The binder covers a mostly helical surface of the terminase small subunit from Comamonas, where a nonpolar patch of methionine, alanine and valine lies among charged and polar side chains. The binder is a nanobody, numbered sequentially along its chain and not by an antibody scheme. All structures and changes in binding described here come from computation, not experiment.

Target sequence: MNHCRPYEEGETLKDGFDTLDAFTRLHERTGTEDDFLRVSAALNVAMARAADIDQKLVDLIAPSHDVMNALRERYEQTKVMRLTPDEIAPVAEALNYAQTIMDASSPQQMLEAHNTVTRVQAEQARTKAKEKNHAG

Starting nanobody: DVQLQESGGGLVQAGGSLRLSCAASGSISNILILGWWRQAPGKEREFVARIVGGTRIKLADSVKGRFTISIDSAENTLALQMNRLKPEDTAVYYCFAFIGGSYWGQGTQVTVSS

Each variant is made from and compared with the template, the best design so far. Mutations are always in the binder.

Serine in place of Gly53, in CDR2, is predicted to diminish binding. The glycine backbone hydrogen-bonds to the target's Arg119, whereas the serine variant cannot be reliably placed on the target. The loop may need glycine's flexibility or small size to approach this closely.

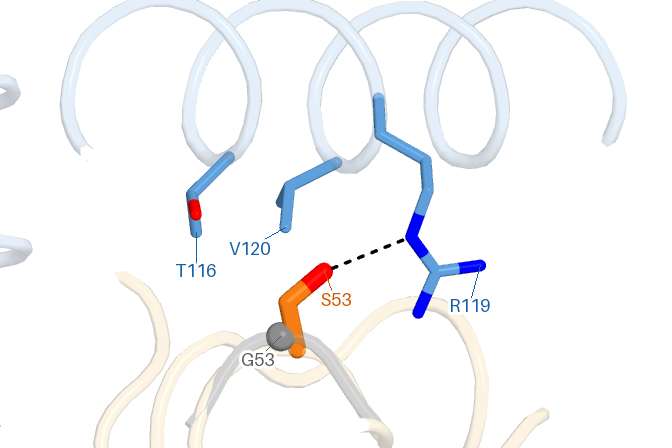
Serine (orange) in place of Gly53 (gray), with the target's Thr116, Arg119 and Val120 in blue. Only one of the repeated predictions is pictured each time, with dashes for its possible hydrogen bonds; the text follows the consensus of the predictions, so the two can differ.

With asparagine in place of Leu32, in CDR1, the design comes out far behind in the prediction. Leucine rests against the target's Met47 and Ala48, and with asparagine no dependable binding arrangement emerges. A polar amide probably suits this nonpolar patch poorly.

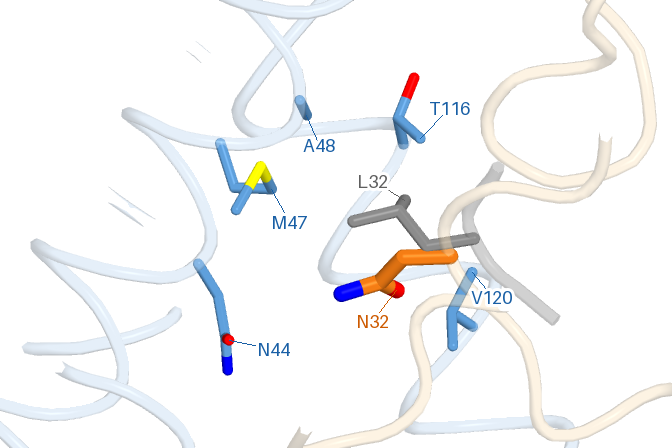
Asparagine in place of Leu32, near the target's Asn44, Met47 and Ala48.

Threonine in place of Asn30, in CDR1, is predicted to boost binding greatly, and it enters the template. Both residues lie against the target's Glu123 and Gln124 and make a backbone hydrogen bond to Gln124. The contacts therefore do not explain the gain, though the two side chains may favor different loop shapes.

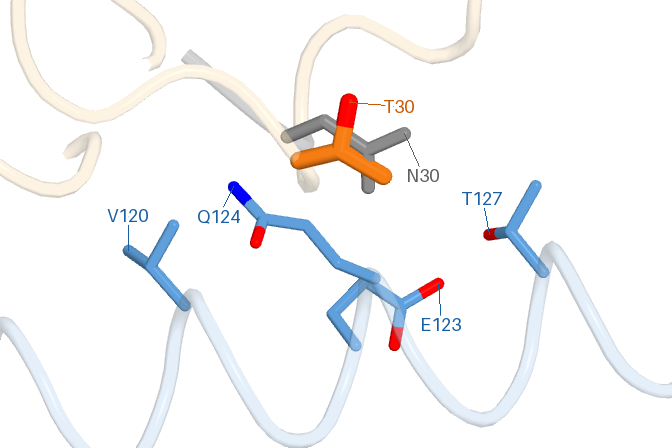
Threonine in place of Asn30, beside the target's Glu123 and Gln124.

A variant with aspartate in place of Ser29 in CDR1 and arginine in place of Thr55 in CDR2 outperforms the template in silico, and both mutations are carried forward. Position 29 stays against the target's Glu123 but loses its hydrogen bond to it. Arginine lies along the target's Arg119, which threonine only grazes. Each mutation brings like charges together, so the result is hard to explain, and neither can be credited alone.

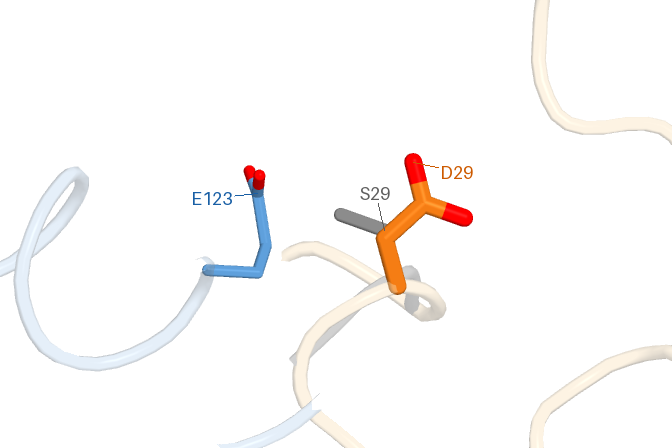
Aspartate in place of Ser29, beside the target's Glu123.

Predicted affinity decreases sharply with isoleucine in place of Leu32 and leucine in place of Arg56. In the template, Leu32 meets the target's Met47 and Ala48, while Arg56 in CDR2 forms salt bridges with the target's Asp52 and Glu112 and a hydrogen bond to its Thr116. The variant has no reliable modelled fit. Lost charge, altered branching at position 32, or both could be responsible.

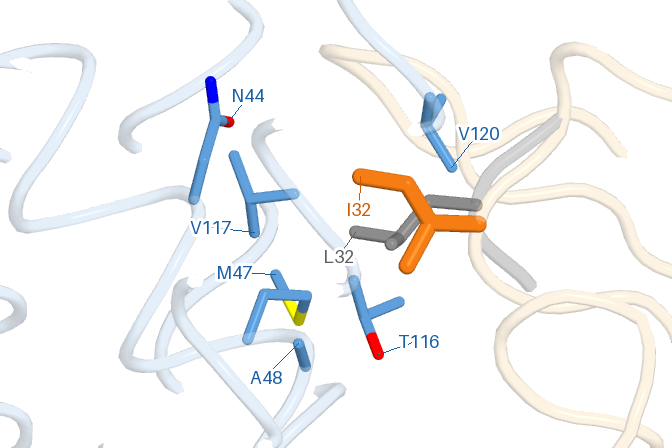
Isoleucine in place of Leu32, near the target's Met47, Ala48 and Val120.

Lysine in place of Arg56 is predicted to be very damaging. Lysine keeps both salt bridges, to the target's Asp52 and Glu112, but loses the close packing against Glu112 and the hydrogen bond to the target's Thr116. Positive charge alone seems insufficient here, where arginine's broad, flat guanidinium group can serve several partners at once.

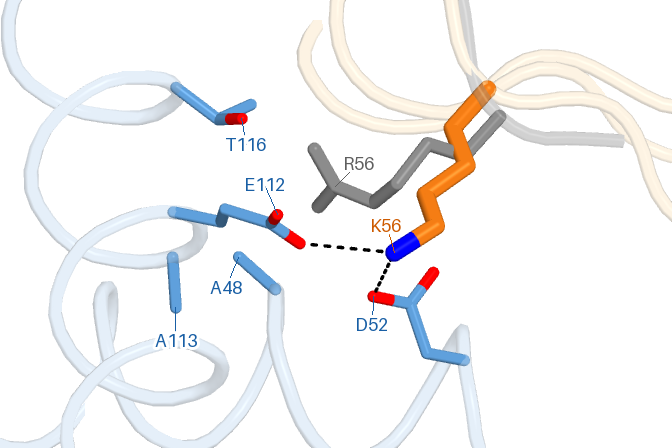
Lysine in place of Arg56, with the target's Asp52, Glu112 and Thr116.

Glutamine in place of Arg50 together with methionine in place of Gly53, both in CDR2, underperforms badly in silico. The template's Arg50 touches the target's Ala51 and hydrogen-bonds to that residue's backbone and to the target's Gln55, while Gly53 bonds to the target's Arg119. No trustworthy complex is obtained for the variant. Crowding at position 53 would agree with the serine result, but the mutations are not separated.

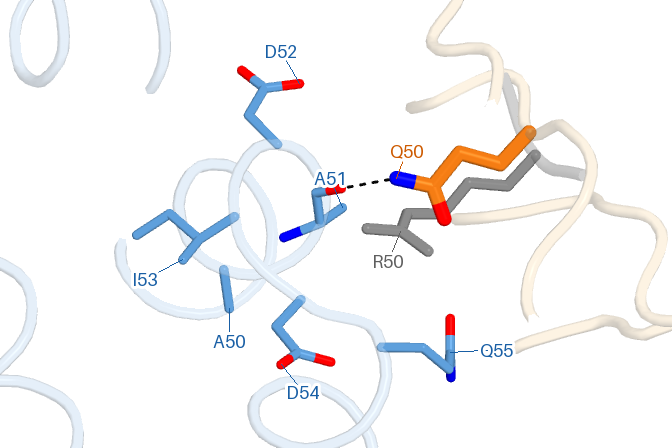
Glutamine in place of Arg50, near the target's Ala51 and Gln55.

Asparagine in place of Gly101, in CDR3, is predicted to be tolerated, with little change either way. Glycine only brushes the target's Asp66 and Asn69, whereas asparagine hydrogen-bonds to Asn69. Elsewhere, the binder's Leu32 trades contact with the target's Met47 for its Val117. The added bond brings no evident net benefit, and the template keeps glycine.

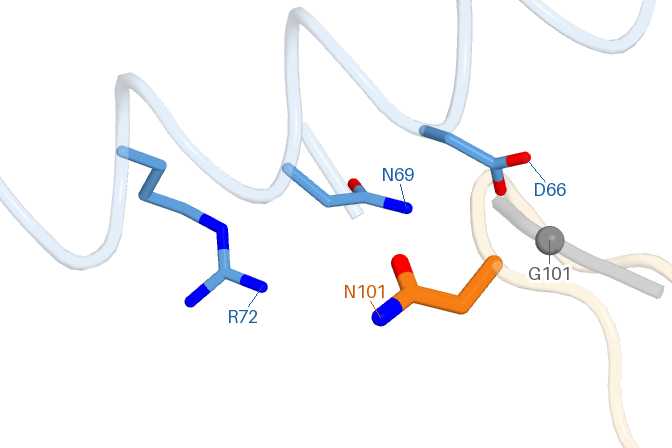
Asparagine in place of Gly101, with the target's Asp66, Asn69 and Arg72.

With tryptophan in place of Arg50, the design comes out far ahead in the prediction and becomes the template. Tryptophan preserves the packing on the target's Ala51 and the hydrogen bond to its backbone. It gives up the bond to the target's Gln55 but lies against that residue and nearby Val58, which the binder's Ile33 now also reaches. The indole ring probably helps by covering more nonpolar surface while still offering a hydrogen-bond donor.

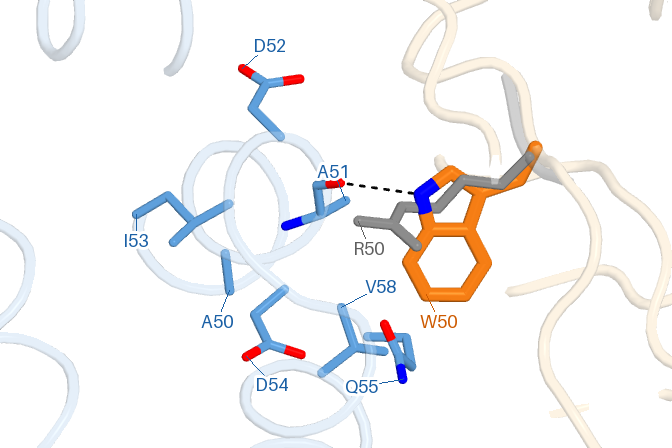
Tryptophan in place of Arg50, with the target's Ala51, Gln55 and Val58.

Two CDR1 mutations, phenylalanine in place of Ser27 and alanine in place of Thr30, are together predicted to diminish binding greatly. Serine scarcely reaches the target's Glu123, while phenylalanine rests on its Thr127. Alanine retains threonine's contacts with the target's Glu123 and Gln124, and the binder's Ile99 also comes to touch Gln124. These contacts neither account for the loss nor show which mutation causes it.

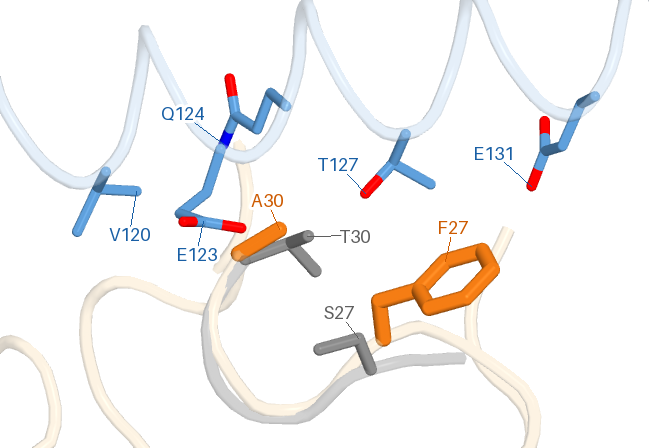
Alanine in place of Thr30 and phenylalanine in place of Ser27, near the target's Glu123, Gln124 and Thr127.

A variant carrying arginine in place of Trp50 and isoleucine in place of Arg55 falls far behind in the prediction. Isoleucine still touches the target's Arg119, without the like charge. Arginine at position 50 holds on to the target's Ala51 but no longer packs against its Gln55 and Val58, and the binder's framework Phe47 loses Gln55 as well. Given the earlier gain from tryptophan alone, its removal is the likelier cause.

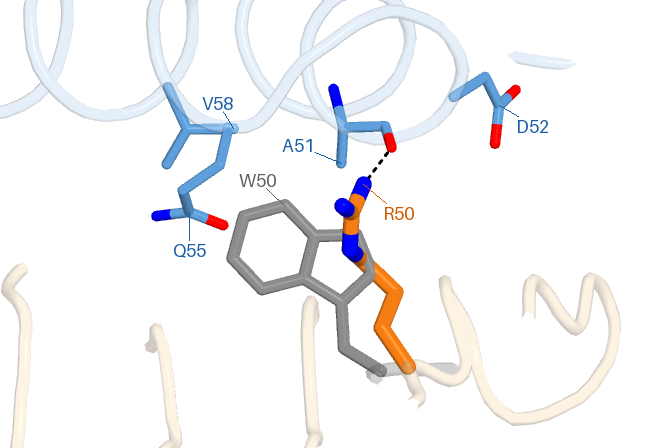
Arginine in place of Trp50, with the target's Ala51, Gln55 and Val58.

Tyrosine in place of Phe98, in CDR3, underperforms in silico. Phenylalanine sits against the target's Met47, Ala62 and His65. Tyrosine keeps Met47 and His65 and adds a hydrogen bond to the histidine, but loses Ala62. The hydroxyl may shift the ring or be costly to bury, outweighing the new bond.

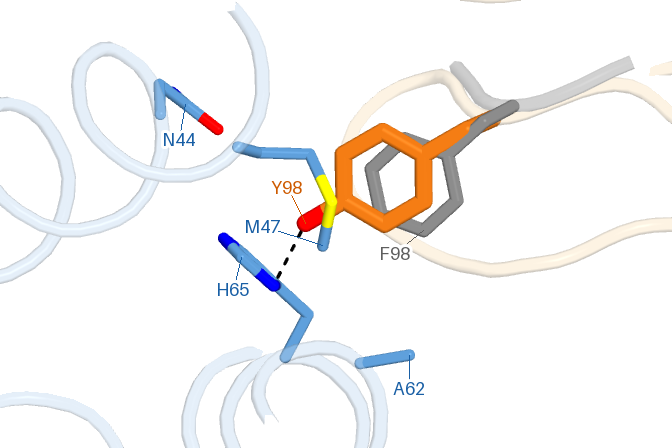
Tyrosine in place of Phe98, among the target's Met47, Ala62 and His65.

Proline in place of Arg56 is predicted to be highly damaging, and the variant's position on the target becomes uncertain. Proline cannot reproduce arginine's bonds to the target's Asp52, Glu112 and Thr116, and its ring may also distort the CDR2 backbone.

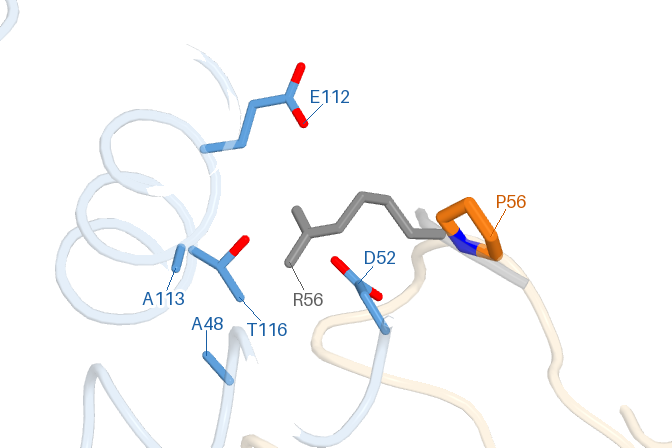
Proline in place of Arg56, near the target's Asp52, Glu112 and Thr116.

With glutamate in place of Val52, in CDR2, predicted affinity decreases steeply. Valine makes a nonpolar contact with the target's Ala51, while the glutamate variant finds no convincing placement. A longer, negative side chain would probably be partly buried here, close to the target's own acidic Asp52.

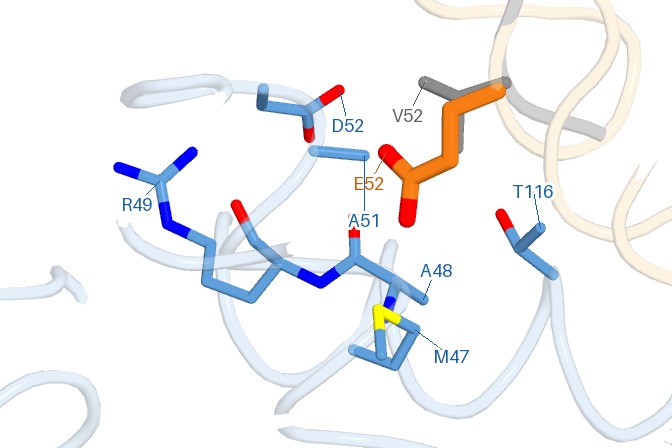
Glutamate in place of Val52, laid onto the template's pose, near the target's Ala48, Ala51 and Asp52.

Threonine in place of Arg55 comes out about level in the prediction, so arginine stays. This return to the starting residue removes the like-charge pairing and most of the contact with the target's Arg119. Arginine thus seems dispensable, which hints that Asp29 contributes to their earlier joint gain, although the aspartate is not tested alone.

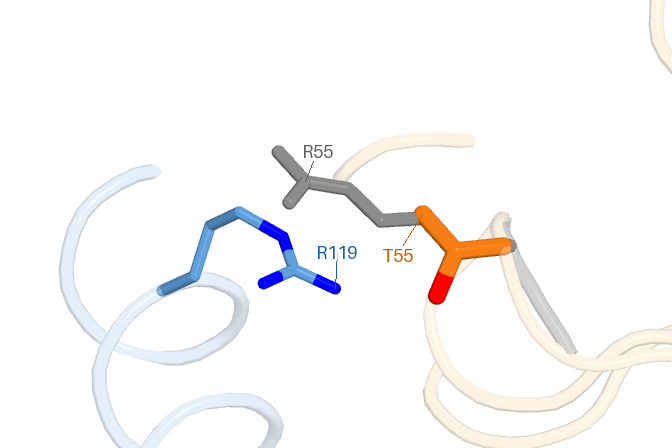
Threonine in place of Arg55, beside the target's Arg119.

Glycine in place of Thr30, combined with arginine in place of Trp50, underperforms by a wide margin in silico. Glycine keeps only the backbone bond to the target's Gln124. Arginine hydrogen-bonds to the target's Ala51 and Gln55, but neither it nor the binder's Ile33 covers the target's Val58. New contacts from the binder's Ser27 and Leu32, to the target's Glu123 and Val120 respectively, evidently do not compensate. The result fits a need for tryptophan without isolating glycine's effect.

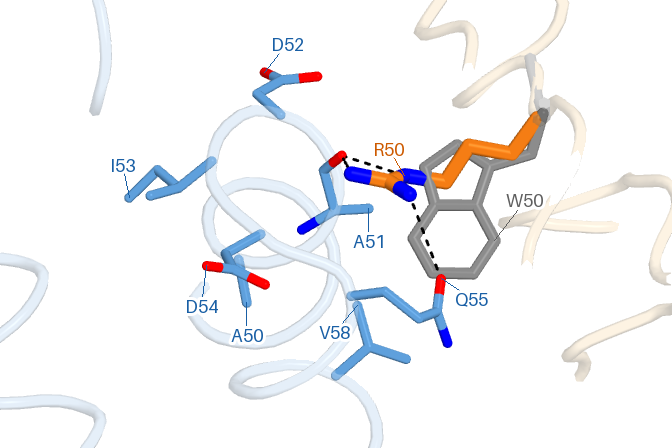
Arginine in place of Trp50, near the target's Ala51, Asp52, Gln55 and Val58.

Histidine in place of Arg56 is predicted to diminish binding severely. It touches and hydrogen-bonds to the target's Asp52 and Glu112, but both salt bridges and the bond to the target's Thr116 disappear. A shorter, mostly neutral side chain appears to be a poor match for this acidic pair.

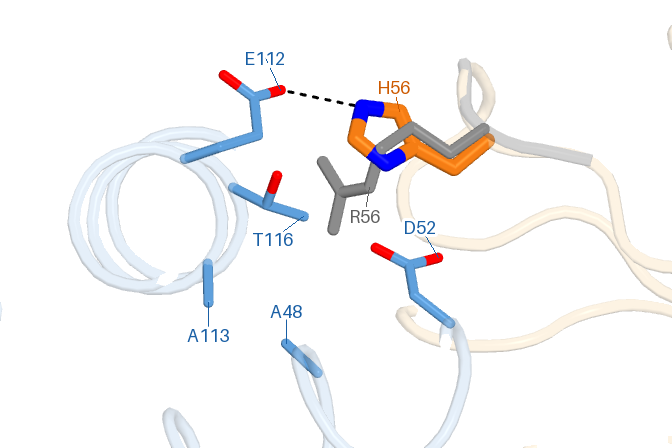
Histidine in place of Arg56, with the target's Asp52, Glu112 and Thr116.

Glycine in place of Thr30, on its own, leaves predicted affinity about the same, and threonine is retained. Packing on the target's Glu123 and Gln124 is lost at this position, but the backbone bond to Gln124 survives. The binder's Ser27 gains a hydrogen bond to Glu123 and its Ile99 reaches Gln124, perhaps compensating. Threonine's earlier advantage may therefore owe more to removing asparagine than to its own side chain. The result also points to position 50 as the source of the loss when glycine is paired with Arg50.

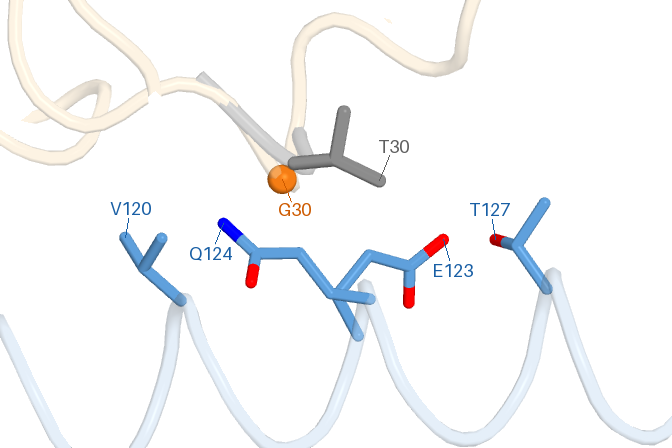
Glycine in place of Thr30, beside the target's Glu123 and Gln124.

The best design overall carries aspartate in place of Ser29, threonine in place of Asn30, tryptophan in place of Arg50 and arginine in place of Thr55. It comes out far ahead of the starting nanobody in the prediction, and its interface is modelled with confidence.

Final sequence: DVQLQESGGGLVQAGGSLRLSCAASGSIDTILILGWWRQAPGKEREFVAWIVGGRRIKLADSVKGRFTISIDSAENTLALQMNRLKPEDTAVYYCFAFIGGSYWGQGTQVTVSS

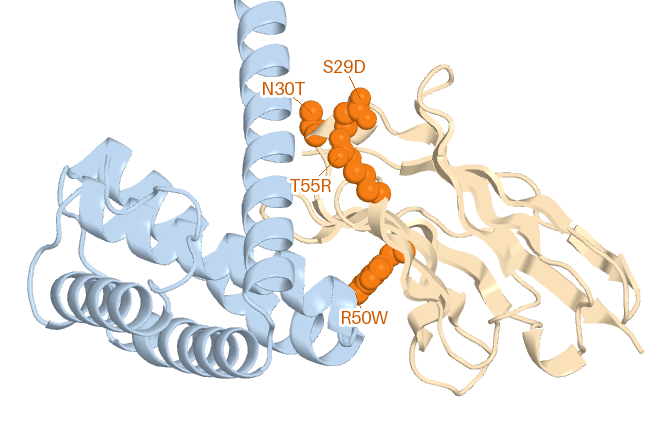
The whole final complex, with the target in pale blue, the binder in pale orange and the side chains that differ from the start as orange spheres.

The predictions favor a binder that covers the target's Met47, Ala48, Ala51, Val58 and Ala62 with nonpolar side chains, here Leu32, Ile33, Trp50, Val52 and Phe98. Tryptophan at position 50 is especially well supported, combining broad packing with a hydrogen bond to the target's backbone. Beside that patch, they favor arginine at binder position 56 to engage the target's Asp52, Glu112 and Thr116 together. Backbone hydrogen bonds to the target's Arg119 and Gln124 are well served by glycine at binder position 53 and by threonine or glycine at position 30. Binder positions 55 and 101 appear more permissive.

In the binder, the predictions disfavor asparagine at 30 or 32, a return to arginine at 50, glutamate at 52, even a small serine at 53, and tyrosine at 98. Every replacement tried for Arg56 is also disfavored, including lysine with its matching charge.